The target is a 2OG-Fe(II) oxygenase superfamily-like protein, shown here as what may be a single domain. The site examined is a stretch of β-strands and adjoining loops, with a mix of aromatic, polar and charged side chains.

Target sequence: MLDFIEEYTLPEKICDDLIRYYKNNKEHKSLGYVGDVTGKVNINYKKSTDVYFFNSSNNKTVCKFFNYLSQAVRDYSQKYQLKLPVKTFISNNIQHYKPGEGFPALHYERASMSSLKRELVYMLYCNTLKNGGTHFPNQEKTLKAVKGKLYIWPAGFTHPHQGVICKTKEKYIVTGWFENCEK

The starting design is a 73-residue minibinder whose position on the target cannot be modelled reliably.

Starting sequence: SKKAAKALEDLKIIYVKQNESGGHSKTGKSDSEIAEELEKMSEKELVEVLEKTKLTEQSKKVKEKAKRVLESA

Predicted complex (target, then binder):
């Protein structure tokens, strides 16, 4: 039975380079909180430190990452015969979670009128953890946090998900959205 | 120049962080609105908008550094 969650494997070197990118961009580090009104107040908050990058960046690591990401989403679109084109949103981020930090709140990305064009979500795990994956209750599936694994899934209400907190090791992920576009 | 391109990118990142949707609100901007605005805004317009925006202390520092780079280019 299809769950519409697809796995791709990227070279481990891009993961190391993305972590280096995160560490070298201290001036753009910001606390990653969800101010989402969709039932996320105090008891279901997200805590991370984020560095954003643009899909138009000329940085060599970011360009190489988007080349891999573009191939993955093309394969996803072909497998499911998507009729509407998608493109990355202009802003994407690298999220760092210290041990015990996470995003335990159940959520999905197309959750408001302002996010209506969010068609797909992607997540790259940049390091391996025993207990730091992502749980999808409706699919009865927990993705493992394995270095180099890129996942793509639908952004809508069928795929609510939550991060699994790892109390012993830090986590680095890269995440963003694909939005519907013309053509 | 690479410095000018990075400075402009830094200002755009600040703009996204200030306007991105938390998944709600008639007062929040949609993903499409943010992308379209950034495509249409000149460097001058982006600076002017950010000057009128309440920013975190870190974003203020990044903004001022980027402004100096763009003014000297």
């Amino acid at each position: 039975m299809l769950d519409f969650i697809e796995e791709y494997t990227l070279p481990e070197k891009i993961c190391d380079d993305l972590i280096r990118y995160y560490k070298n961009n201290k001036e753009h580090k910001s606390l990653g909180y969800v101010g989402d009104v969709t039932g996320k107040v105090n008891i279901n908050y997200k805590k991370s430190t984020d560095v954003y990058f643009f899909n138009s960046s000329n940085n060599k690591t970011v360009c190489k990452f988007f080349n891999y990401l573009s191939q993955a989403v093309r394969d996803y679109s072909q497998k499911y015969q998507l009729k509407l084109p998608v493109k990355t949103f202009i802003s994407n981020n690298i999220q760092h979670y210290k041990p015990g930090e996470g995003f335990p709140a159940l959520h999905y990305e197309r959750a408001s009128m302002s996010s209506l064009k969010r068609e797909l979500v992607y997540m790259l795990y940049c390091n391996t953890l025993k207990n730091g994956g992502t749980h999808f209750p409706n699919q009865e599936k927990t993705l493992k946090a394995v270095k180099g694994k890129l996942y793509i899934w639908p952004a809508g209400f069928t795929h609510p998900h939550q991060g699994v907190i790892c109390k012993t090791k830090e986590k680095y992920i890269v995440t963003g959205w694909f939005e519907n576009c013309e053509k | 120049s690479k410095k000018a391109a990075k400075a402009l990118e830094d200002l755009k990142i600040i703009y996204v962080k200030q306007n991105e949707s938390g998944g709600h609100s008639k007062t929040g901007k949609s993903d499409s609105e943010i992308a379209e605005e950034l495509e249409k805004m000149s460097e001058k317009e982006l600076v002017e908008v950010l000057e009128k925006t309440k920013l975190t202390e870190q974003s203020k520092k990044v903004k001022e550094k980027a402004k100096r780079v763009l003014e000297s280019a």

All structures here are predictions, and every verdict on binding is computed from their interfaces rather than measured. Substitutions always refer to the binder.

## Design 1: A35G

A35, in helix 2, becomes glycine; with the starting pose uncertain, it has no known partner. The predicted effect is neutral, and the starting design remains the running best. Removing the methyl group leaves the binder's placement just as unresolved.

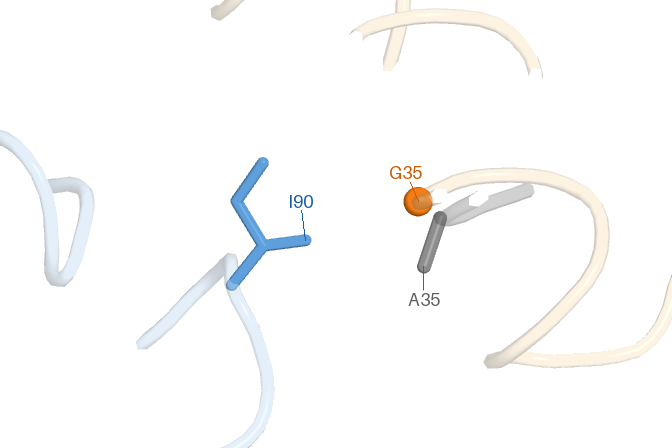
A35G near target I90, with the old side chain gray, the new one orange and target residues blue. Only one of the repeated predictions is pictured each time, with dashes for its possible hydrogen bonds; the text counts only contacts that most of the models share.

## Design 2: G23F

Loop residue G23, likewise without known contacts, becomes phenylalanine. The modelled interface improves, making this the running best. F23 nestles against target V34, F103, H107 and E109, and its backbone hydrogen-bonds to target S112. The ring probably gives the loop an anchor that glycine, lacking a side chain, cannot supply.

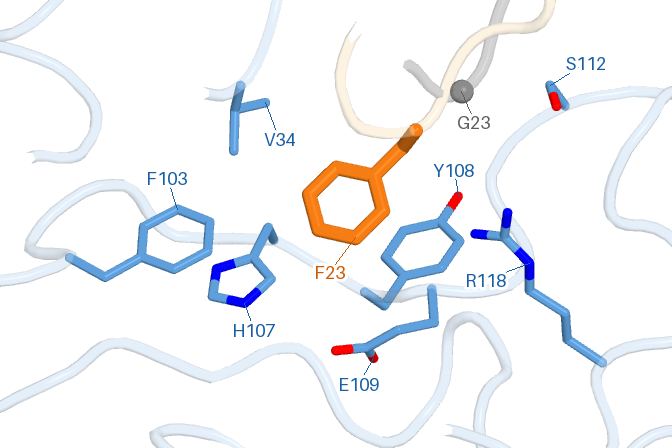
G23F with target V34, F103, H107, E109 and S112.

## Design 3: K29R

K29, a loop lysine that only grazes target S114, becomes arginine. This design ranks lower and is dropped, its pose now uncertain. The charge is conserved, and so marginal a contact does not explain the result.

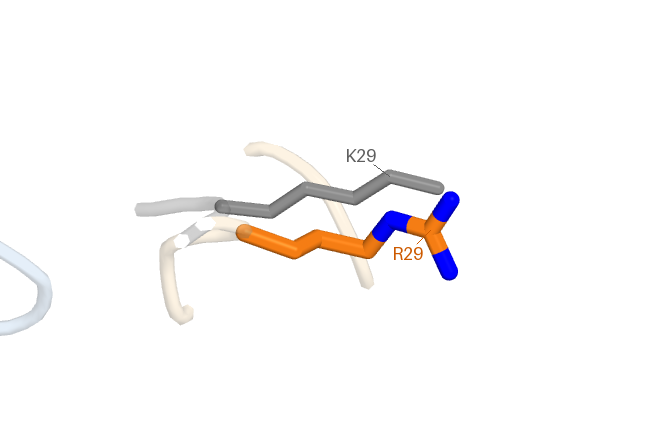
K29R, with no target residue near enough to draw.

## Design 4: I13N and L38A

I13 in helix 1 rests against target Y52 and F54, while L38 in helix 2 brushes target I90. Replacing them with asparagine and alanine brings a large predicted loss, and neither is kept. No dependable pose emerges. A polar amide may suit those aromatic rings poorly, but the shortened side chain at 38 could also contribute.

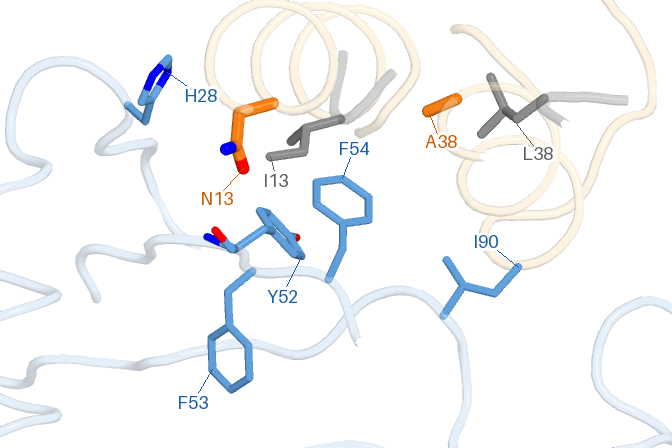
I13N and L38A with target H28, Y52, F54 and I90.

## Design 5: K6H and V16T

Both substitutions fall in helix 1, where K6 lightly touches target N25 and H28, and V16 lies against target F54 and F89. The predicted effect is negative, so the pair is discarded. The binder's placement becomes unclear. Threonine resembles valine in shape but brings a hydroxyl to a nonpolar contact, a plausible cost that cannot be separated from that of K6H.

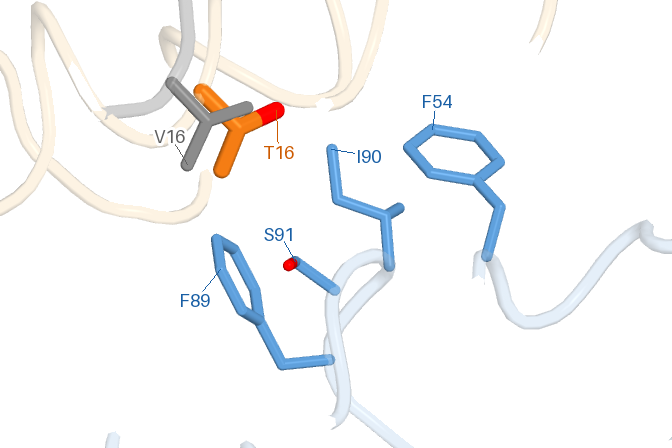
V16T with target F54, F89, I90 and S91.

## Design 6: K12L

K12 in helix 1, which leans on target F54, becomes leucine. The modelled interface deteriorates sharply, and lysine stays. The variant has no reliable pose. Lysine's flexible, unbranched chain can lie along a ring while its charge stays in water, an arrangement leucine may be unable to copy.

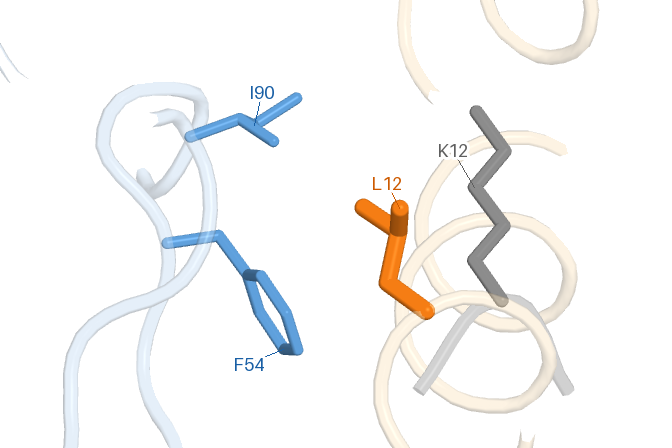
K12L with target F54 and I90.

## Design 7: K12I and E20D

Isoleucine replaces K12 beside target F54, and aspartate replaces E20, a loop residue with no consistent partner. Together they are predicted to be very damaging and are rejected. The pose is again unresolved. A branched side chain may fit poorly at 12, as with leucine, though E20D could share the blame.

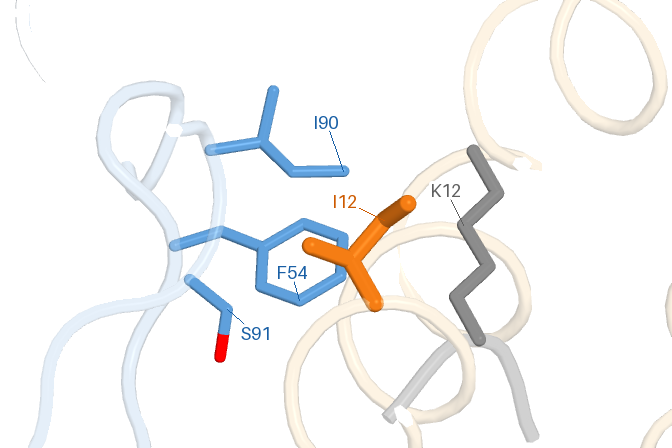
K12I, overlaid on the earlier design's pose, with target F54, I90 and S91.

## Design 8: E20P and L38K

The unengaged E20 becomes proline, and L38, at the fringe of target I90, becomes lysine. This design ranks far below the running best and cannot be placed with confidence. Proline restricts the backbone and lysine brings charge near a nonpolar residue, so either might be responsible.

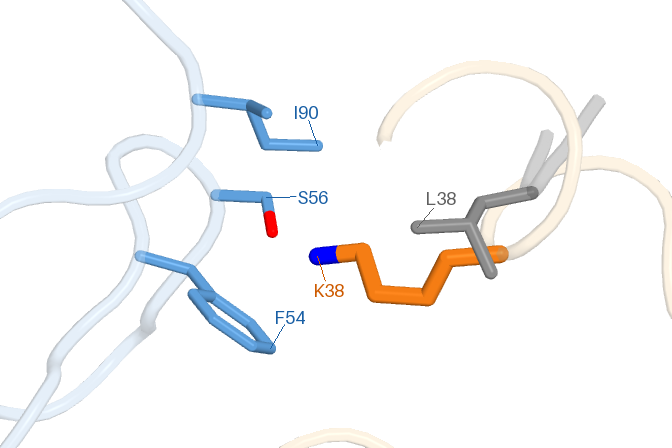
L38K with target F54, S56 and I90.

## Design 9: S21V

S21, in the loop, skims target G35 and G39. Substituting valine gives a predicted loss, so serine is retained. With no trustworthy pose the cause is unclear, although a tight loop may prefer a small side chain able to hydrogen-bond.

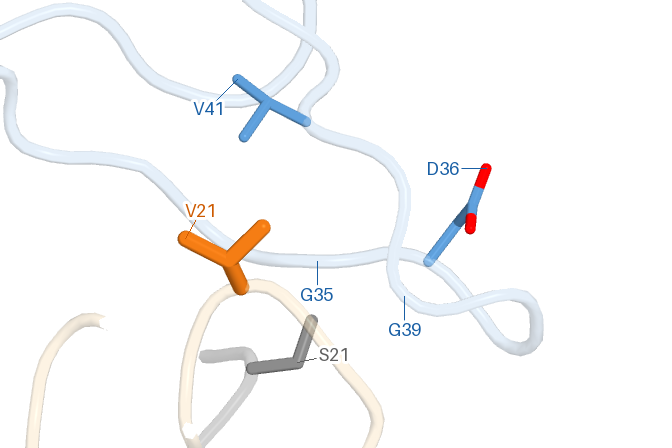
S21V, overlaid on the earlier design's pose, with target G35, D36, G39 and V41.

## Design 10: D10Y

D10 in helix 1 sits against target H28 and hydrogen-bonds to it. With tyrosine here, the predicted effect is strongly negative, and the substitution is dropped. The binder no longer settles convincingly. A short carboxylate is a good partner for histidine, and the much longer tyrosine probably cannot reproduce its geometry.

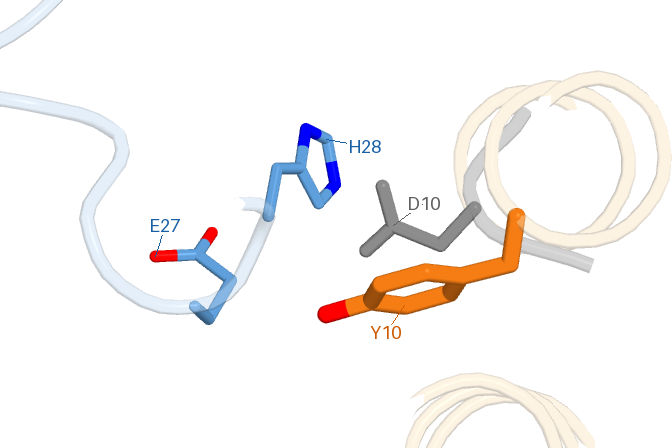
D10Y with target E27 and H28.

## Design 11: E20Y and A73S

Tyrosine replaces E20, and serine replaces the C-terminal A73; neither original residue keeps a regular contact with the target. The combination is predicted to be advantageous, and both substitutions join the running best.

Y20 meets target F89, while S73 remains unengaged. Nearby, binder S21 now touches target Y33, and binder F23 gains contact with target W177 and a backbone hydrogen bond to target R118. Aromatic packing that reseats the loop is a plausible explanation, though neither substitution is tested alone.

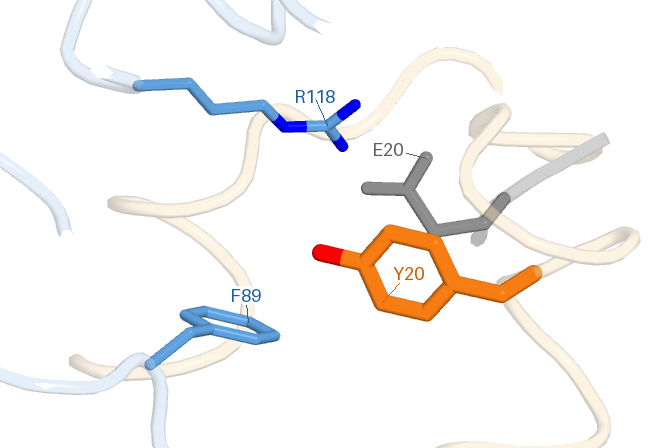
E20Y with target F89 and R118.

## Design 12: F23L

F23 contacts target V34, F103, H107, E109 and W177, and bonds through its backbone to target R118. Leucine is predicted to be tolerated, ranking about level, so the running best is unchanged. L23 keeps only target H107, E109 and the R118 bond, and binder S21 loses target Y33. The ring's additional contacts appear dispensable.

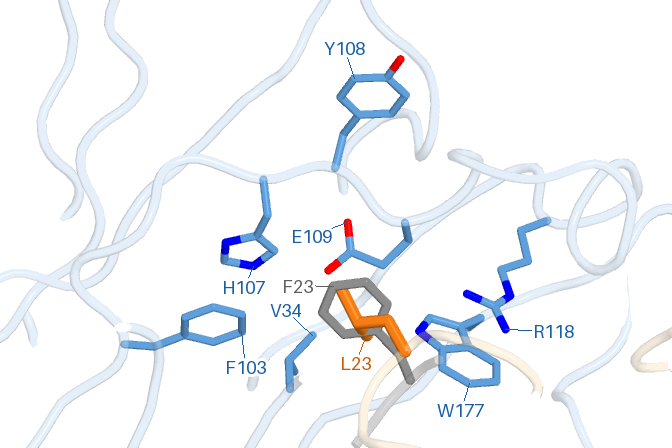
F23L with target V34, F103, H107, E109, R118 and W177.

## Design 13: E43W

E43 in helix 3, which has no lasting target contact, becomes tryptophan. The result is a predicted gain and a new running best. W43 does not engage the target either. Binder V16 picks up target Y52 and S91, while binder L38 loses target F54 and binder V62 loses target H28. Any benefit seems indirect, and these shifts do not clearly explain it.

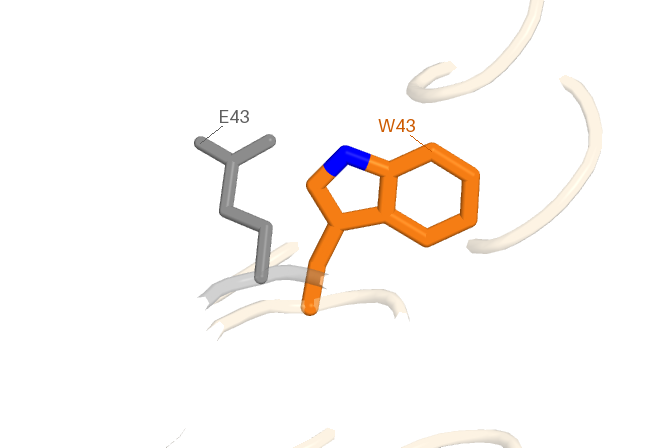
E43W, with no target residue near enough to draw.

## Design 14: F23N

Asparagine replaces F23, which now lies against target F103, H107, E109 and W177 and retains its backbone bond to target R118. This design ranks higher and becomes the running best.

N23 keeps target W177 and R118 and adds hydrogen bonds to target N93 and T175. Binder Y20 gains packing and a backbone hydrogen bond with target Y52, binder E9 reaches target F54, and an unfavorable approach between binder D31 and target E179, both negative, disappears. Phenylalanine and leucine can fill space here, but an amide also satisfies polar partners, which probably seats the loop more precisely.

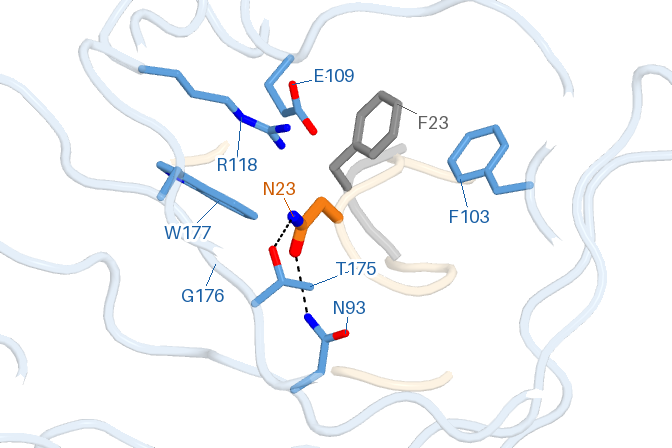
F23N with target N93, R118, T175 and W177.

## Design 15: D31A

D31 in helix 2 forms a salt bridge with target R118, makes a backbone-to-backbone hydrogen bond with target S114, and touches target F89 and W177. Alanine is predicted to be severely damaging, so aspartate stays. The pose becomes indeterminate. Alanine could still make the backbone bond, which points to the lost salt bridge and side-chain packing as the likely cost.

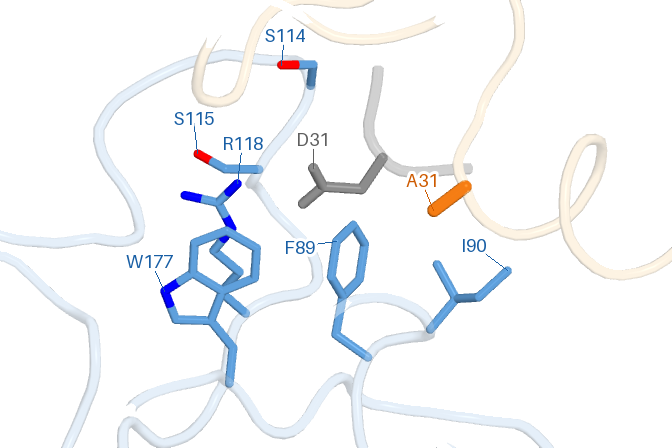
D31A with target F89, S114, R118 and W177.

## Design 16: E9A

E9 in helix 1, lying against target F54, is shortened to alanine. The modelled interface is about as good as before, and the running best stands. A9 only just reaches the ring, suggesting that this contact contributes little.

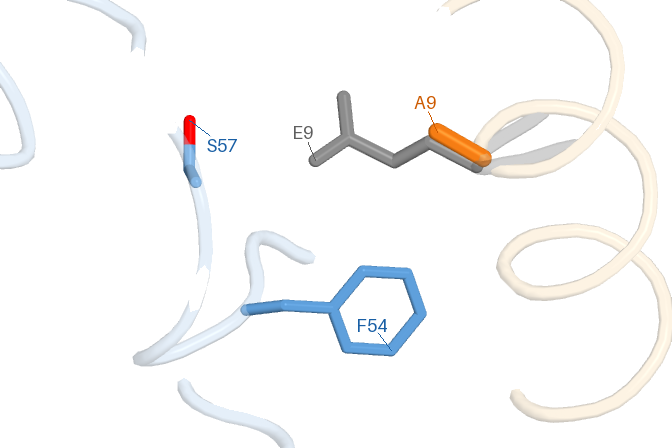
E9A with target F54 and S57.

## Design 17: G22E

Glutamate replaces G22, whose backbone hydrogen-bonds to target D50 and Y52. A large predicted loss follows, and glycine is retained.

E22 holds no consistent contact. Binder Y20 loses its backbone bond to target Y52, binder K17 its bond to the backbone of target K29, and binder E9 its contact with target F54. Binder D31 again approaches target E179. A new salt bridge from binder K6 to target E27 and renewed contact between binder L38 and target F54 do not compensate. Glycine probably allows a close approach that a larger side chain prevents, especially one sharing the charge of target D50.

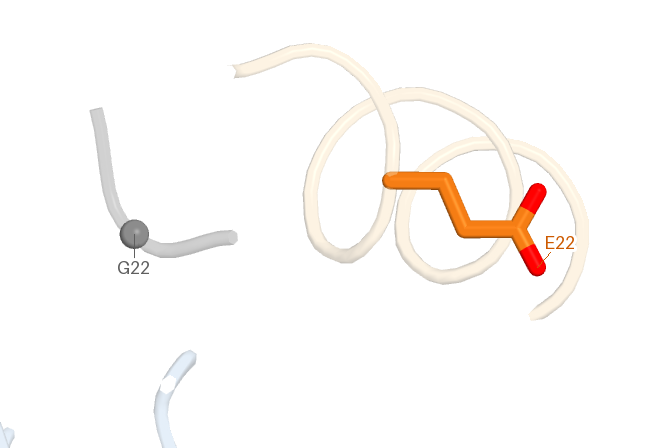
G22E, with the old binder overlaid on the new pose and no target residue near enough to draw.

## Design 18: K12M and N23G

Methionine replaces K12 against target F54, and glycine replaces N23, the partner of target N93, T175, R118 and W177. The modelled interface deteriorates, and neither substitution is adopted. The unbranched M12 still touches target F54, but G23 keeps only the backbone bond to target R118, and binder Y20 loses target Y52 and W177. Removing the amide may loosen the loop, although K12M's share is unknown.

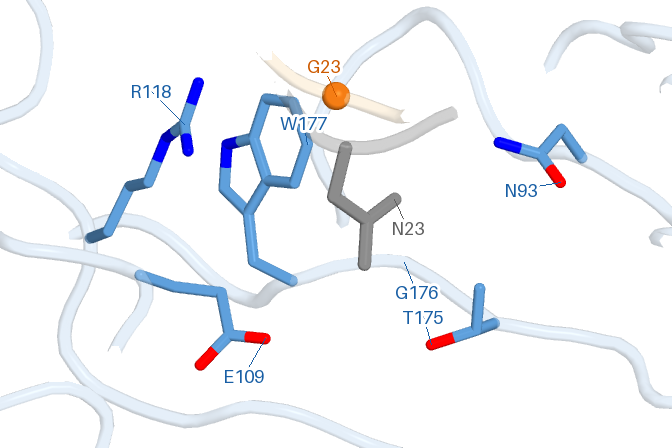
N23G with target N93, R118, T175 and W177.

## What the predictions favor

Design 14 is the overall best. It carries E20Y, G23N (by way of phenylalanine), E43W and A73S, ranks far above the start, and has a confidently predicted interface.

Final sequence: SKKAAKALEDLKIIYVKQNYSGNHSKTGKSDSEIAEELEKMSWKELVEVLEKTKLTEQSKKVKEKAKRVLESS

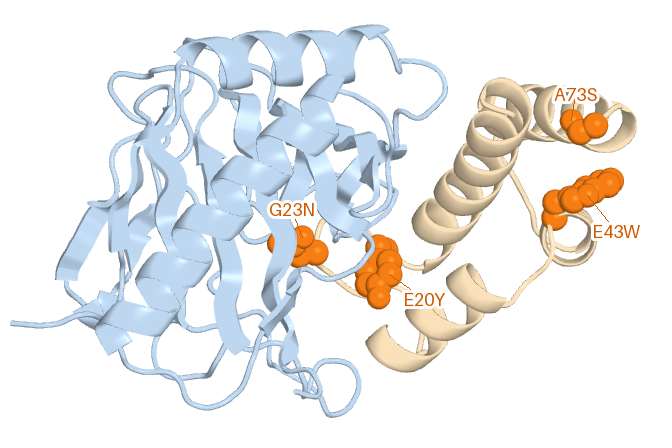
The final complex, with the target pale blue, the binder pale orange and side chains that differ from the start as orange spheres.

The predictions favor a binder loop that fits closely against the target's strands. Y20 lies against target Y52, F89 and W177, S21 hydrogen-bonds to the backbone of target Y33, and G22 bonds through its backbone to target D50 and Y52. At 23, an amide reaching target N93 and T175 is preferred to a hydrophobic side chain.

Two aspartates appear to secure the flanks, D10 at target H28 and D31 at target R118. Helix 1 covers target Y52 and F54 with I13, V16 and the long chains of K12 and K17, while position 9 tolerates trimming. W43 is favored for reasons that remain unclear.

The predictions argue against replacing either aspartate, or placing a branched hydrophobic residue at 12, valine at 21 or glutamate at 22. Polar residues at 13 and 16 and replacements for L38 also look unfavorable, though that evidence comes only from paired substitutions.